# Nanobody replacements against an anti-sigma factor antagonist

The target, an anti-sigma factor antagonist from Amycolatopsis: MTGDGMGPPPGPAQEQLLTLTVDEHDDAVVLTLTGEVDGLTAARLRDAVTWALAELDGRVLVLDLTAVGFLGAPGLRLLFDTAALAAMVPGYRTLRVVVDRNRPVPGPLEITGLDKVLALYHEVSDALAG

The starting nanobody: QVQLVESGGGLVQAGGSLRLSCAASGSISSLYAMGWYRQAPGKERELVAAINSGSGRTYYADSVKGRFTISRDNAKNTVYLQMNSLKPEDTAVYYCAAPGKEIFYTYWGQGTQVTVSS

Predicted structure:
Amino acid sequence: MTGDGMGPPPGPAQEQLLTLTVDEHDDAVVLTLTGEVDGLTAARLRDAVTWALAELDGRVLVLDLTAVGFLGAPGLRLLFDTAALAAMVPGYRTLRVVVDRNRPVPGPLEITGLDKVLALYHEVSDALAG
Amino acid sequence: QVQLVESGGGLVQAGGSLRLSCAASGSISSLYAMGWYRQAPGKERELVAAINSGSGRTYYADSVKGRFTISRDNAKNTVYLQMNSLKPEDTAVYYCAAPGKEIFYTYWGQGTQVTVSS
Repeated sequence: MTGDGMGPPPGPAQEQLLTLTVDEHDDAVVLTLTGEVDGLTAARLRDAVTWALAELDGRVLVLDLTAVGFLGAPGLRLLFDTAALAAMVPGYRTLRVVVDRNRPVPGPLEITGLDKVLALYHEVSDALAG
Repeated sequence: QVQLVESGGGLVQAGGSLRLSCAASGSISSLYAMGWYRQAPGKERELVAAINSGSGRTYYADSVKGRFTISRDNAKNTVYLQMNSLKPEDTAVYYCAAPGKEIFYTYWGQGTQVTVSS
């Protein structure tokens, strides 16, 4: 709660734990994450997802997690909540998520069953082709 | 490197209107969108309205559709929230917010209180 939006933005050192970029395409909005998604950084991902879902304008949302080194329980909960919110968007969109099968992120998705709620891809180009 | 300054809050009777303004300065060409959050005491902050910096597409939370209108004056780099038919449930601190797109980072204003009396 504190520091998440009530004062000046956090400094660059806090951003180095998790970096997010937005890339807009004609048919998609791609959020690319680098770093770790845990209790310290999940609020930033939640914020980005909130804005992206509001601004989709008929496009699909793609989360590129290939550069994520750690996805903790708060991040997993956020992915579940994001999938639920996306399903409520008019025109219904399944949340598309890109993972590197050789990194740690796919395991937690499978254990929690999120792989059955998300549309998983291994390259952004595949997620865009849909 | 983006500063947001809100104005226009205050006390108003139910059924009344207020217009909030948010002037942006600094590296504004890097913004993805601008919009308004609100937070009532004891509640989570919620996105109320937004306008995309490129397309101008607007978003409204269901609780305000038909009553609130977001608009942009590009010459002044200012976004407005026209709030009509106000209800006591609209009472909250309203925050201007603007995320960047190249490095996603949301800039926040200081907030302006809106109080709707019954």

The site combines a target helix, R44 to E55, with the strand around L20 and V22 and nearby loops. All structures and binding effects described here come from a prediction model, with no laboratory testing behind them.

Numbering is sequential along each chain, without an antibody scheme. Replacements always belong to the binder. Each mutant is built from and compared with the reference, the best design so far, which is initially the starting nanobody.

## CDR3 between strand and helix

What does A97F+K101Y+F104Y do? Binder A97 rests against target W51, and K101 forms a backbone hydrogen bond with target V22. F104 bonds similarly to target L20 while packing against L20, V22, D47, A48 and W51.

The mutant ranks far worse, and the model cannot place it reliably. Extra bulk at 97 or a hydroxyl at 104 may fit poorly, but the effects cannot be separated.

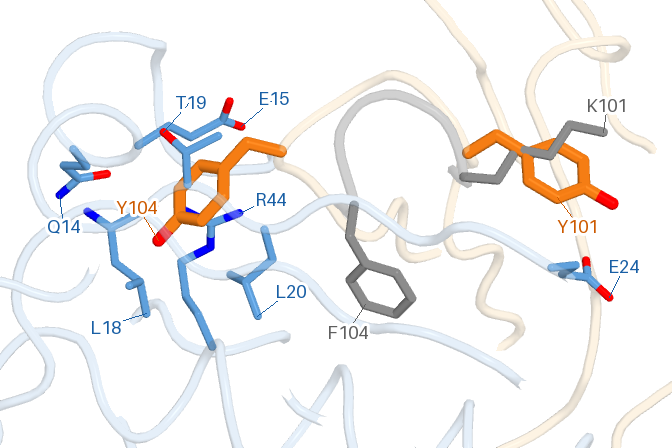
F104Y and K101Y are overlaid on the reference pose near target L20, E24 and R44, with old side chains gray, new ones orange and target residues blue. Here and below, any dashes link polar atoms that lie close in one sampled model; the text goes by what most predictions agree on, which may be fewer bonds.

How does I51T+P99L+T106V fare? Binder I51 grazes target E55, P99 lies against target W51, and T106 hydrogen-bonds to target D47.

Computed binding goes down sharply, leaving no dependable pose. Proline constrains the backbone, so losing it could loosen CDR3, though either other replacement might contribute.

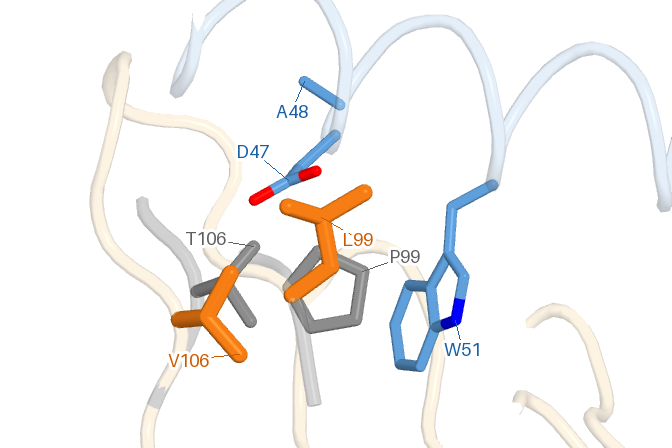
P99L and T106V appear with target D47, A48 and W51.

What follows from I51R+Y59T+Y105S? Besides the light contact of I51, binder Y59 packs against target A54. Y105 covers target P9, P10 and E15 and hydrogen-bonds to the P10 backbone.

This mutant ranks far worse, with its placement uncertain. It removes two aromatic surfaces and puts a charge at a position that usually faces the nanobody core; either could be costly.

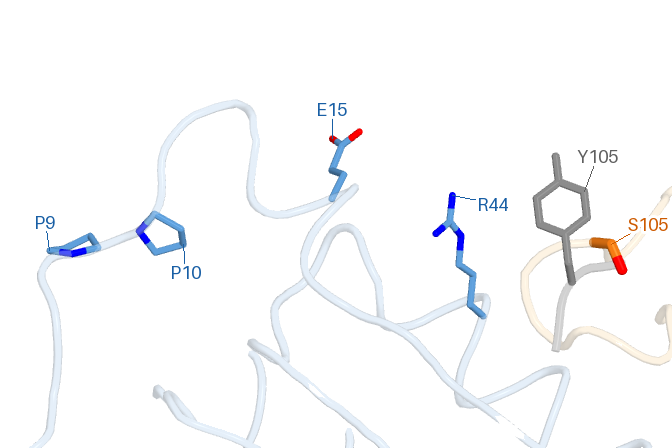
Y105S is shown near target P9, P10, E15 and R44.

## CDR1 and CDR3 around the target strand

What happens with Y32D+Y105H? Binder Y32 sits against target V22, E24 and E55, while Y105 lies along the target's proline-rich loop.

Computed binding falls steeply, and no trustworthy complex emerges. Aspartate between two target glutamates would plausibly be repelled, although Y105H is not tested alone.

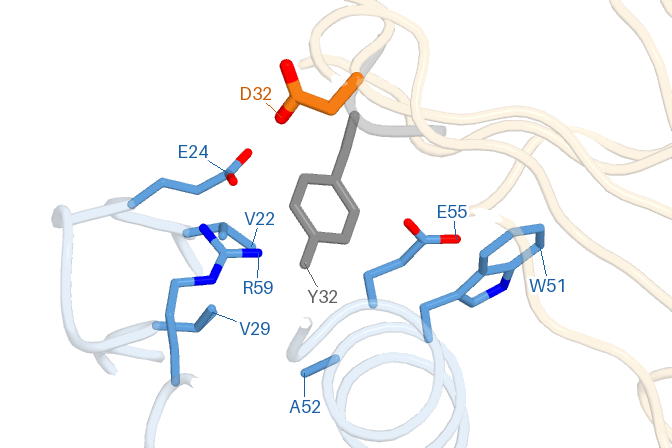
Y32D is overlaid on the reference pose among target V22, E24, W51 and E55.

Where does F104N+T106R+Y107S rank? Binder F104 bridges the target strand and helix, T106 bonds to target D47, and Y107 brushes target P9.

It ranks far worse and has no reliable pose. Arginine might complement D47, but asparagine probably cannot supply the nonpolar packing of the phenyl ring.

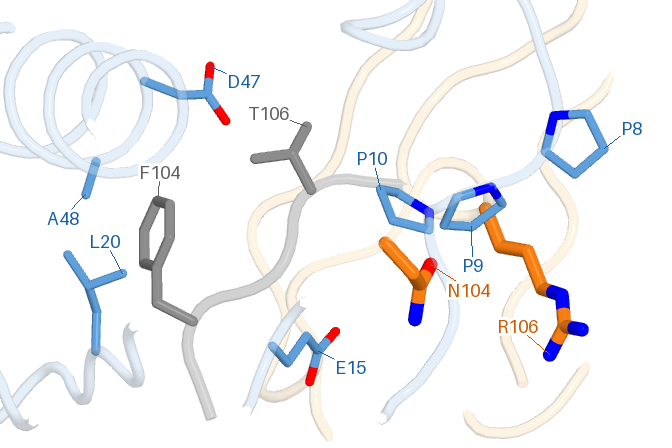
F104N and T106R are laid onto the reference pose near target L20, D47 and A48.

What is the effect of Y32W+E102R+T106I? Binder Y32 contacts target V22, E24 and E55, E102 hardly reaches target T21, and T106 has its hydrogen bond to target D47.

Computed binding goes up greatly, and this mutant becomes the reference, with all three replacements carried forward. W32 keeps the old contacts, extends to target V29, W51 and A52, and hydrogen-bonds to E24. R102 forms a salt bridge with target D23 and takes over the V22 backbone bond from K101. I106 packs against target D47, which gains a salt bridge with binder R45.

The larger ring probably fills the space between strand and helix more fully, and exchanging a negative charge for a positive one suits this acidic surface. The share of each replacement is unknown.

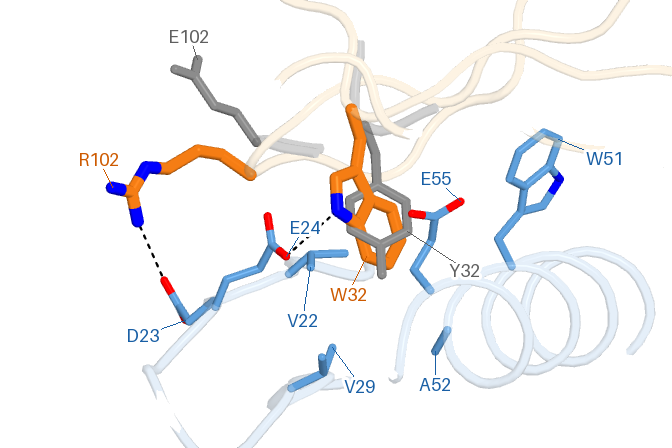
Y32W and E102R appear with target V22, D23, E24, V29, W51, A52 and E55.

Starting from this reference, what does W32M+R102K+F104D do? Binder W32 and F104 both pack between the target strand and helix, and R102 engages target V22 and D23.

The mutant ranks far worse, and its position is unresolved. Lysine preserves the charge, so suspicion falls more on the two lost rings, especially with aspartate introduced near target D47.

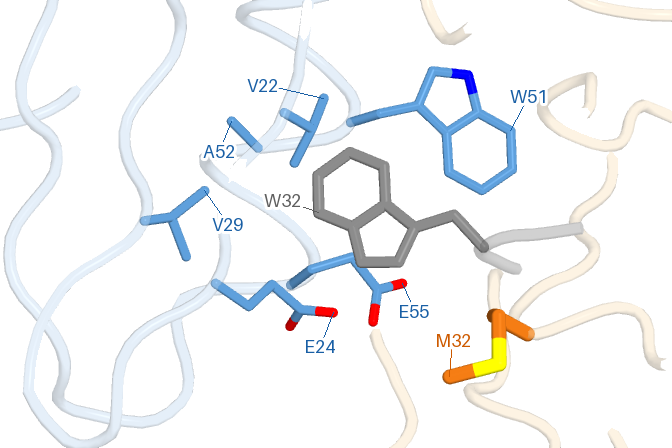
W32M is overlaid on the reference pose near target V22, E24, V29 and W51.

How does I28T+W32Y+K101G compare? Binder I28 and K101 have no steady contacts in the reference, whereas W32 reaches from target V22 and E24 across to the helix.

Computed binding drops a long way, without a dependable pose. Returning to tyrosine probably gives up packing. Yet the starting design docks with tyrosine, so a more flexible CDR3 from the glycine, or the change at 28, may also matter.

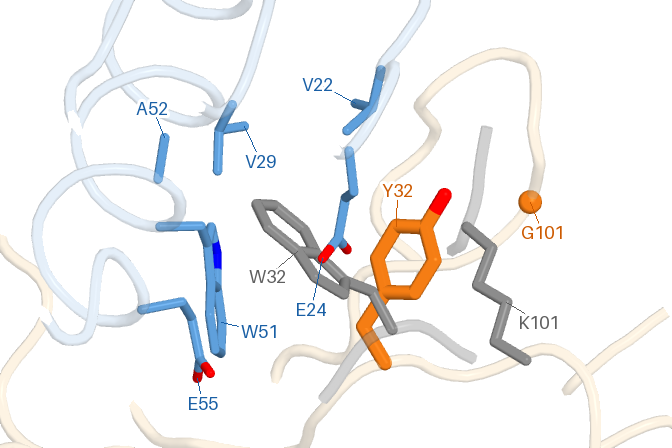
W32Y and K101G are shown with target V22, E24, V29, W51, A52 and E55.

## The helix face and the loops beside it

What comes of A33E+Y59H+F104S? Binder A33 and F104 both touch target W51, and Y59 rests on target A54.

The result ranks far worse, with no convincing placement. Glutamate brings bulk and charge against the target's indole ring, while serine probably leaves the phenylalanine's space unfilled.

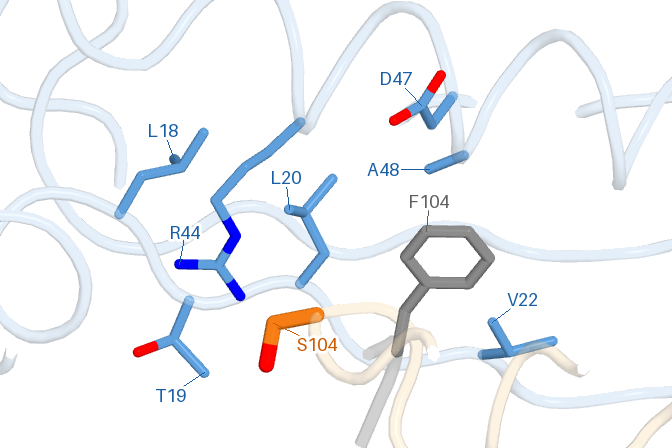
F104S is laid onto the reference pose near target L20, V22, D47 and A48.

What changes with N52A+Y59T? Binder N52 packs against and hydrogen-bonds to target E55, and Y59 contacts target A54.

Computed binding stays about level, and the reference is kept. Both smaller side chains now only graze their partners. These CDR2 contacts therefore seem dispensable here, which also makes Y59T a less likely cause of the earlier loss with I51R+Y59T+Y105S.

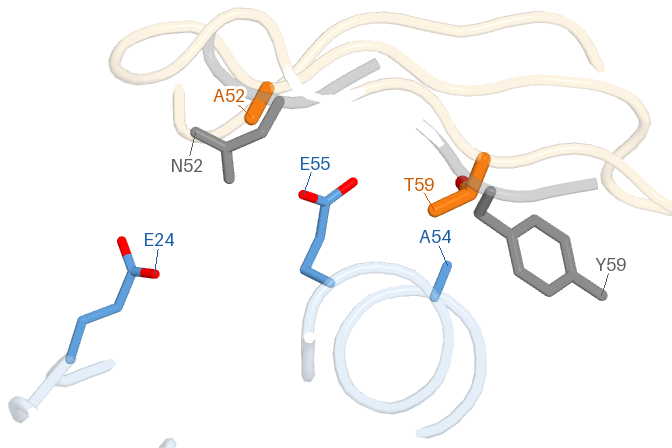
N52A and Y59T appear near target E24, A54 and E55.

How does M34F+R102Y turn out? Binder M34 scarcely touches target W51, while R102 has a backbone bond to target V22 and a salt bridge with D23.

It ranks about the same, so neither replacement is retained. F34 remains marginal to W51, and Y102 only brushes target L20, T21 and V22. Unless F34 compensates, the arginine's bonds appear to be optional. Some of the earlier gain might instead reflect removing glutamate at 102.

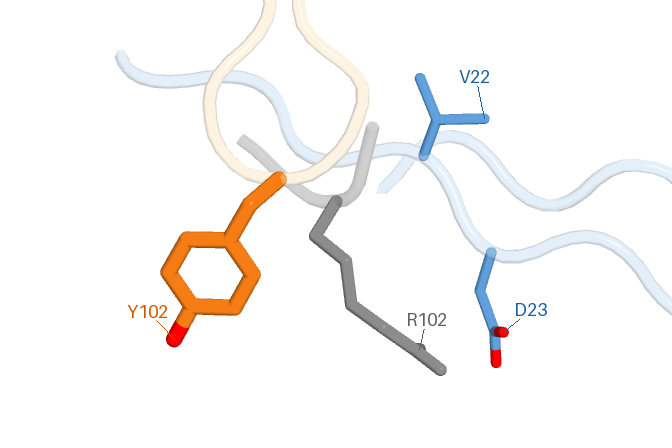
R102Y is shown beside target V22 and D23.

What about M34L+Y59R+F104I? Binder M34 lies at the fringe of target W51, Y59 meets target A54, and F104 spans strand and helix.

Computed binding goes down heavily, and the model settles on no clear pose. Isoleucine is nonpolar but branched and smaller than phenylalanine, so shape may matter at 104. The accompanying replacements leave that unproven.

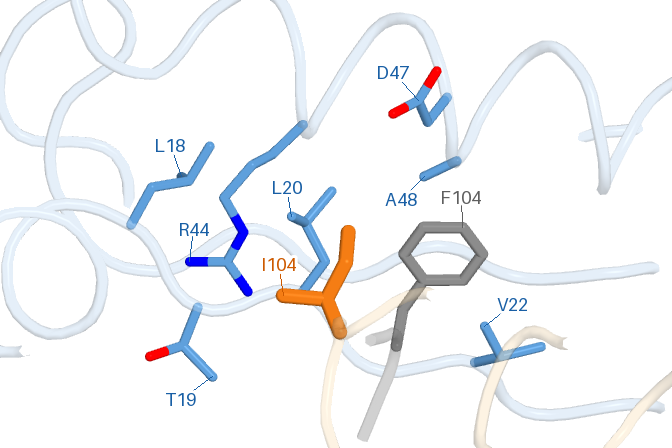
F104I is overlaid on the reference pose among target L20, V22, D47 and A48.

What does R102E+I106S produce? Binder R102 pairs with target V22 and D23, and I106 leans on target D47.

This mutant ranks far worse and cannot be placed with confidence. Glutamate restores a negative charge near D23, and serine removes nonpolar bulk. Since uncharged tyrosine is tolerated at 102, repulsion or lost packing at 106 seems likelier than the missing salt bridge alone.

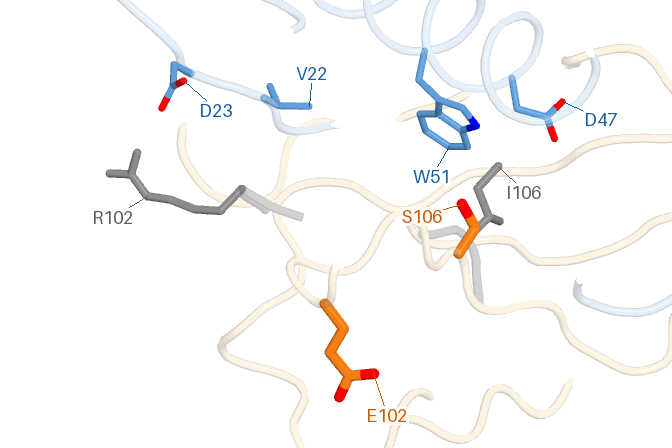
R102E and I106S are laid onto the reference pose near target V22, D23, D47 and W51.

How does I51L+P99L behave? Binder I51 has no steady contact in this reference, and P99 packs against target W51.

Computed binding is much lower, again without a reliable pose. Both mutants containing P99L fare this way, suggesting that the proline's shape or rigidity matters. Both also alter binder position 51, however, so an effect there remains possible.

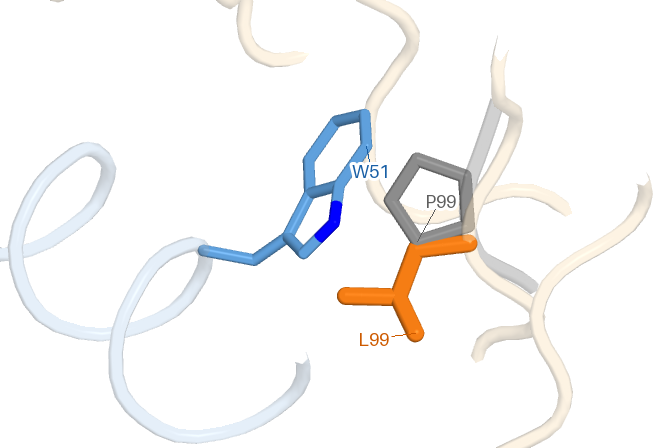
P99L appears next to target W51.

## The rim of the interface

What results from N52M+Y59M+Y105I? Binder N52 bonds to target E55, Y59 packs against target A54, and Y105 now only skims target P9 and E15.

The mutant ranks far worse, although it still has a modelled pose. The methionines pack against E55 and A54, I105 grazes E15, and binder S55 gains a hydrogen bond to target E55. Binder R45 loses its salt bridge with target D47, and binder Y95 loses contact with target M6.

Losing the N52 hydrogen bond is a poor explanation, since alanine is tolerated there. The distant losses suggest that the nanobody shifts, but the contacts do not reveal why.

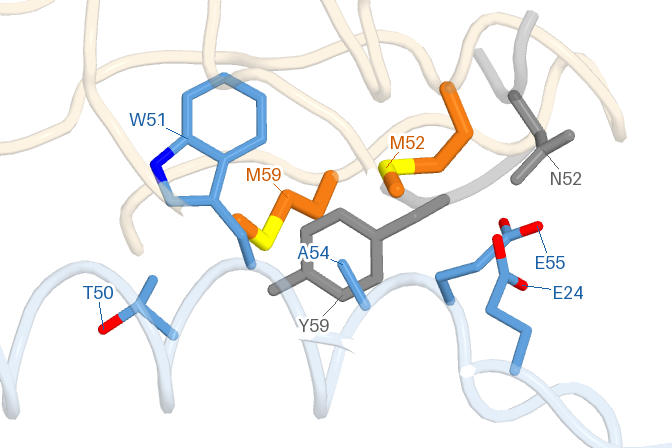
N52M and Y59M are shown with target T50, W51, A54 and E55.

Where does A97L+R102Y+Y105S land? Binder A97 now barely meets target W51, R102 engages target V22 and D23, and Y105 lightly touches target P9 and E15.

Computed binding goes far down, and the pose is uncertain. R102Y is tolerated alongside M34F, which points toward crowding at 97 or the lost ring at 105. Even residues with little target contact may support the shape of CDR3.

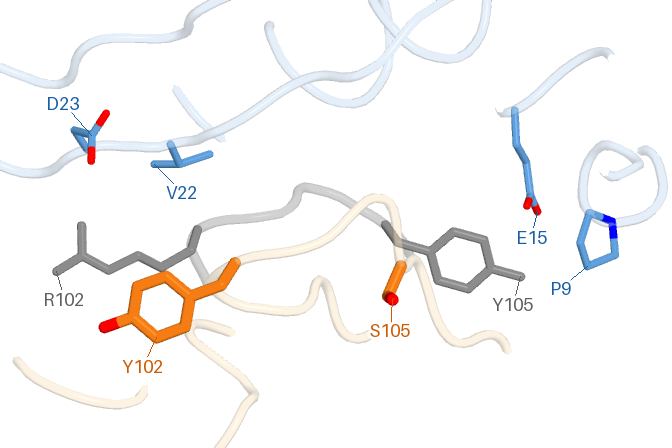
R102Y and Y105S are overlaid on the reference pose near target P9, E15, V22 and D23.

What does G100Q+K101R do? Neither binder G100 nor K101 makes a steady target contact in the reference.

The mutant ranks better and becomes the reference, keeping both replacements. R101 forms a salt bridge with target E24, while R102 loses its bridge with D23. Arginine's broad charged group may suit E24 better than lysine does. Q100 has no steady contact but could restrain the loop, so the credit cannot be divided.

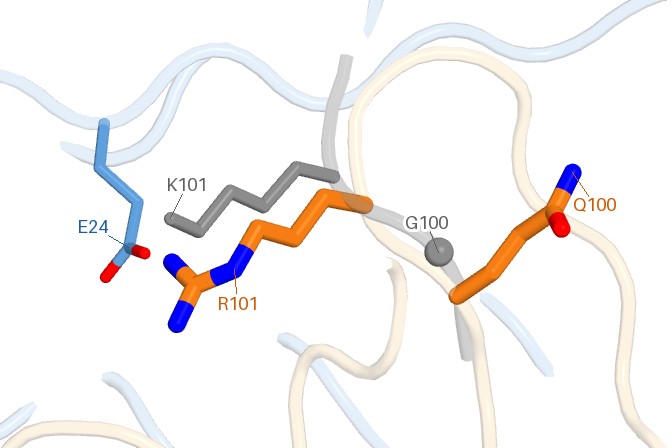
K101R and G100Q appear near target E24.

## What the target wants from a binder

The best design carries Y32W+G100Q+K101R+E102R+T106I and ranks far better than the start, with a moderately confident predicted interface.

Its sequence: QVQLVESGGGLVQAGGSLRLSCAASGSISSLWAMGWYRQAPGKERELVAAINSGSGRTYYADSVKGRFTISRDNAKNTVYLQMNSLKPEDTAVYYCAAPQRRIFYIYWGQGTQVTVSS

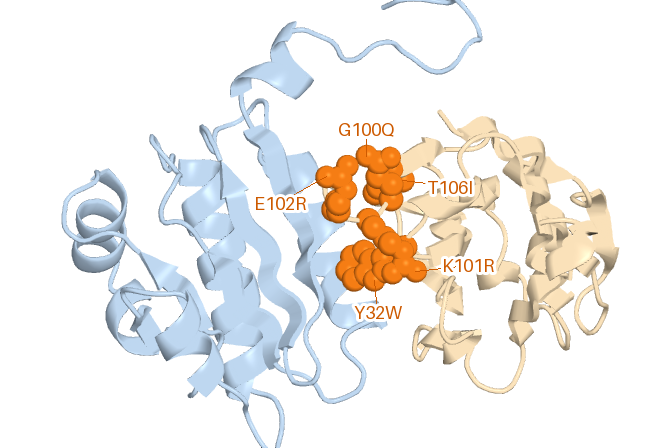
The final complex shows the target in pale blue, the binder in pale orange and side chains that differ from the start as orange spheres.

The predictions favor a close, largely nonpolar fit around target W51, supplied by binder W32, A33, Y37, L47, A50, P99 and F104. Tryptophan at 32 and phenylalanine at 104 span strand and helix, while backbone bonds from binder 102 and 104 hold target V22 and L20. Small residues at 33 and 97, proline at 99 and isoleucine at 106 appear to suit this arrangement.

Around that core, the predictions favor positive charge: binder R101 meets target E24, R45 meets D47, and R57 meets D57. Position 102 tolerates tyrosine as well as arginine, and 52 and 59 accept smaller side chains.

They disfavor acidic residues at 32, 33, 102 or 104, added bulk at 97, and replacing P99, F104 or Y105. Because every mutant combines replacements, these preferences are inferred from recurring patterns and chemistry.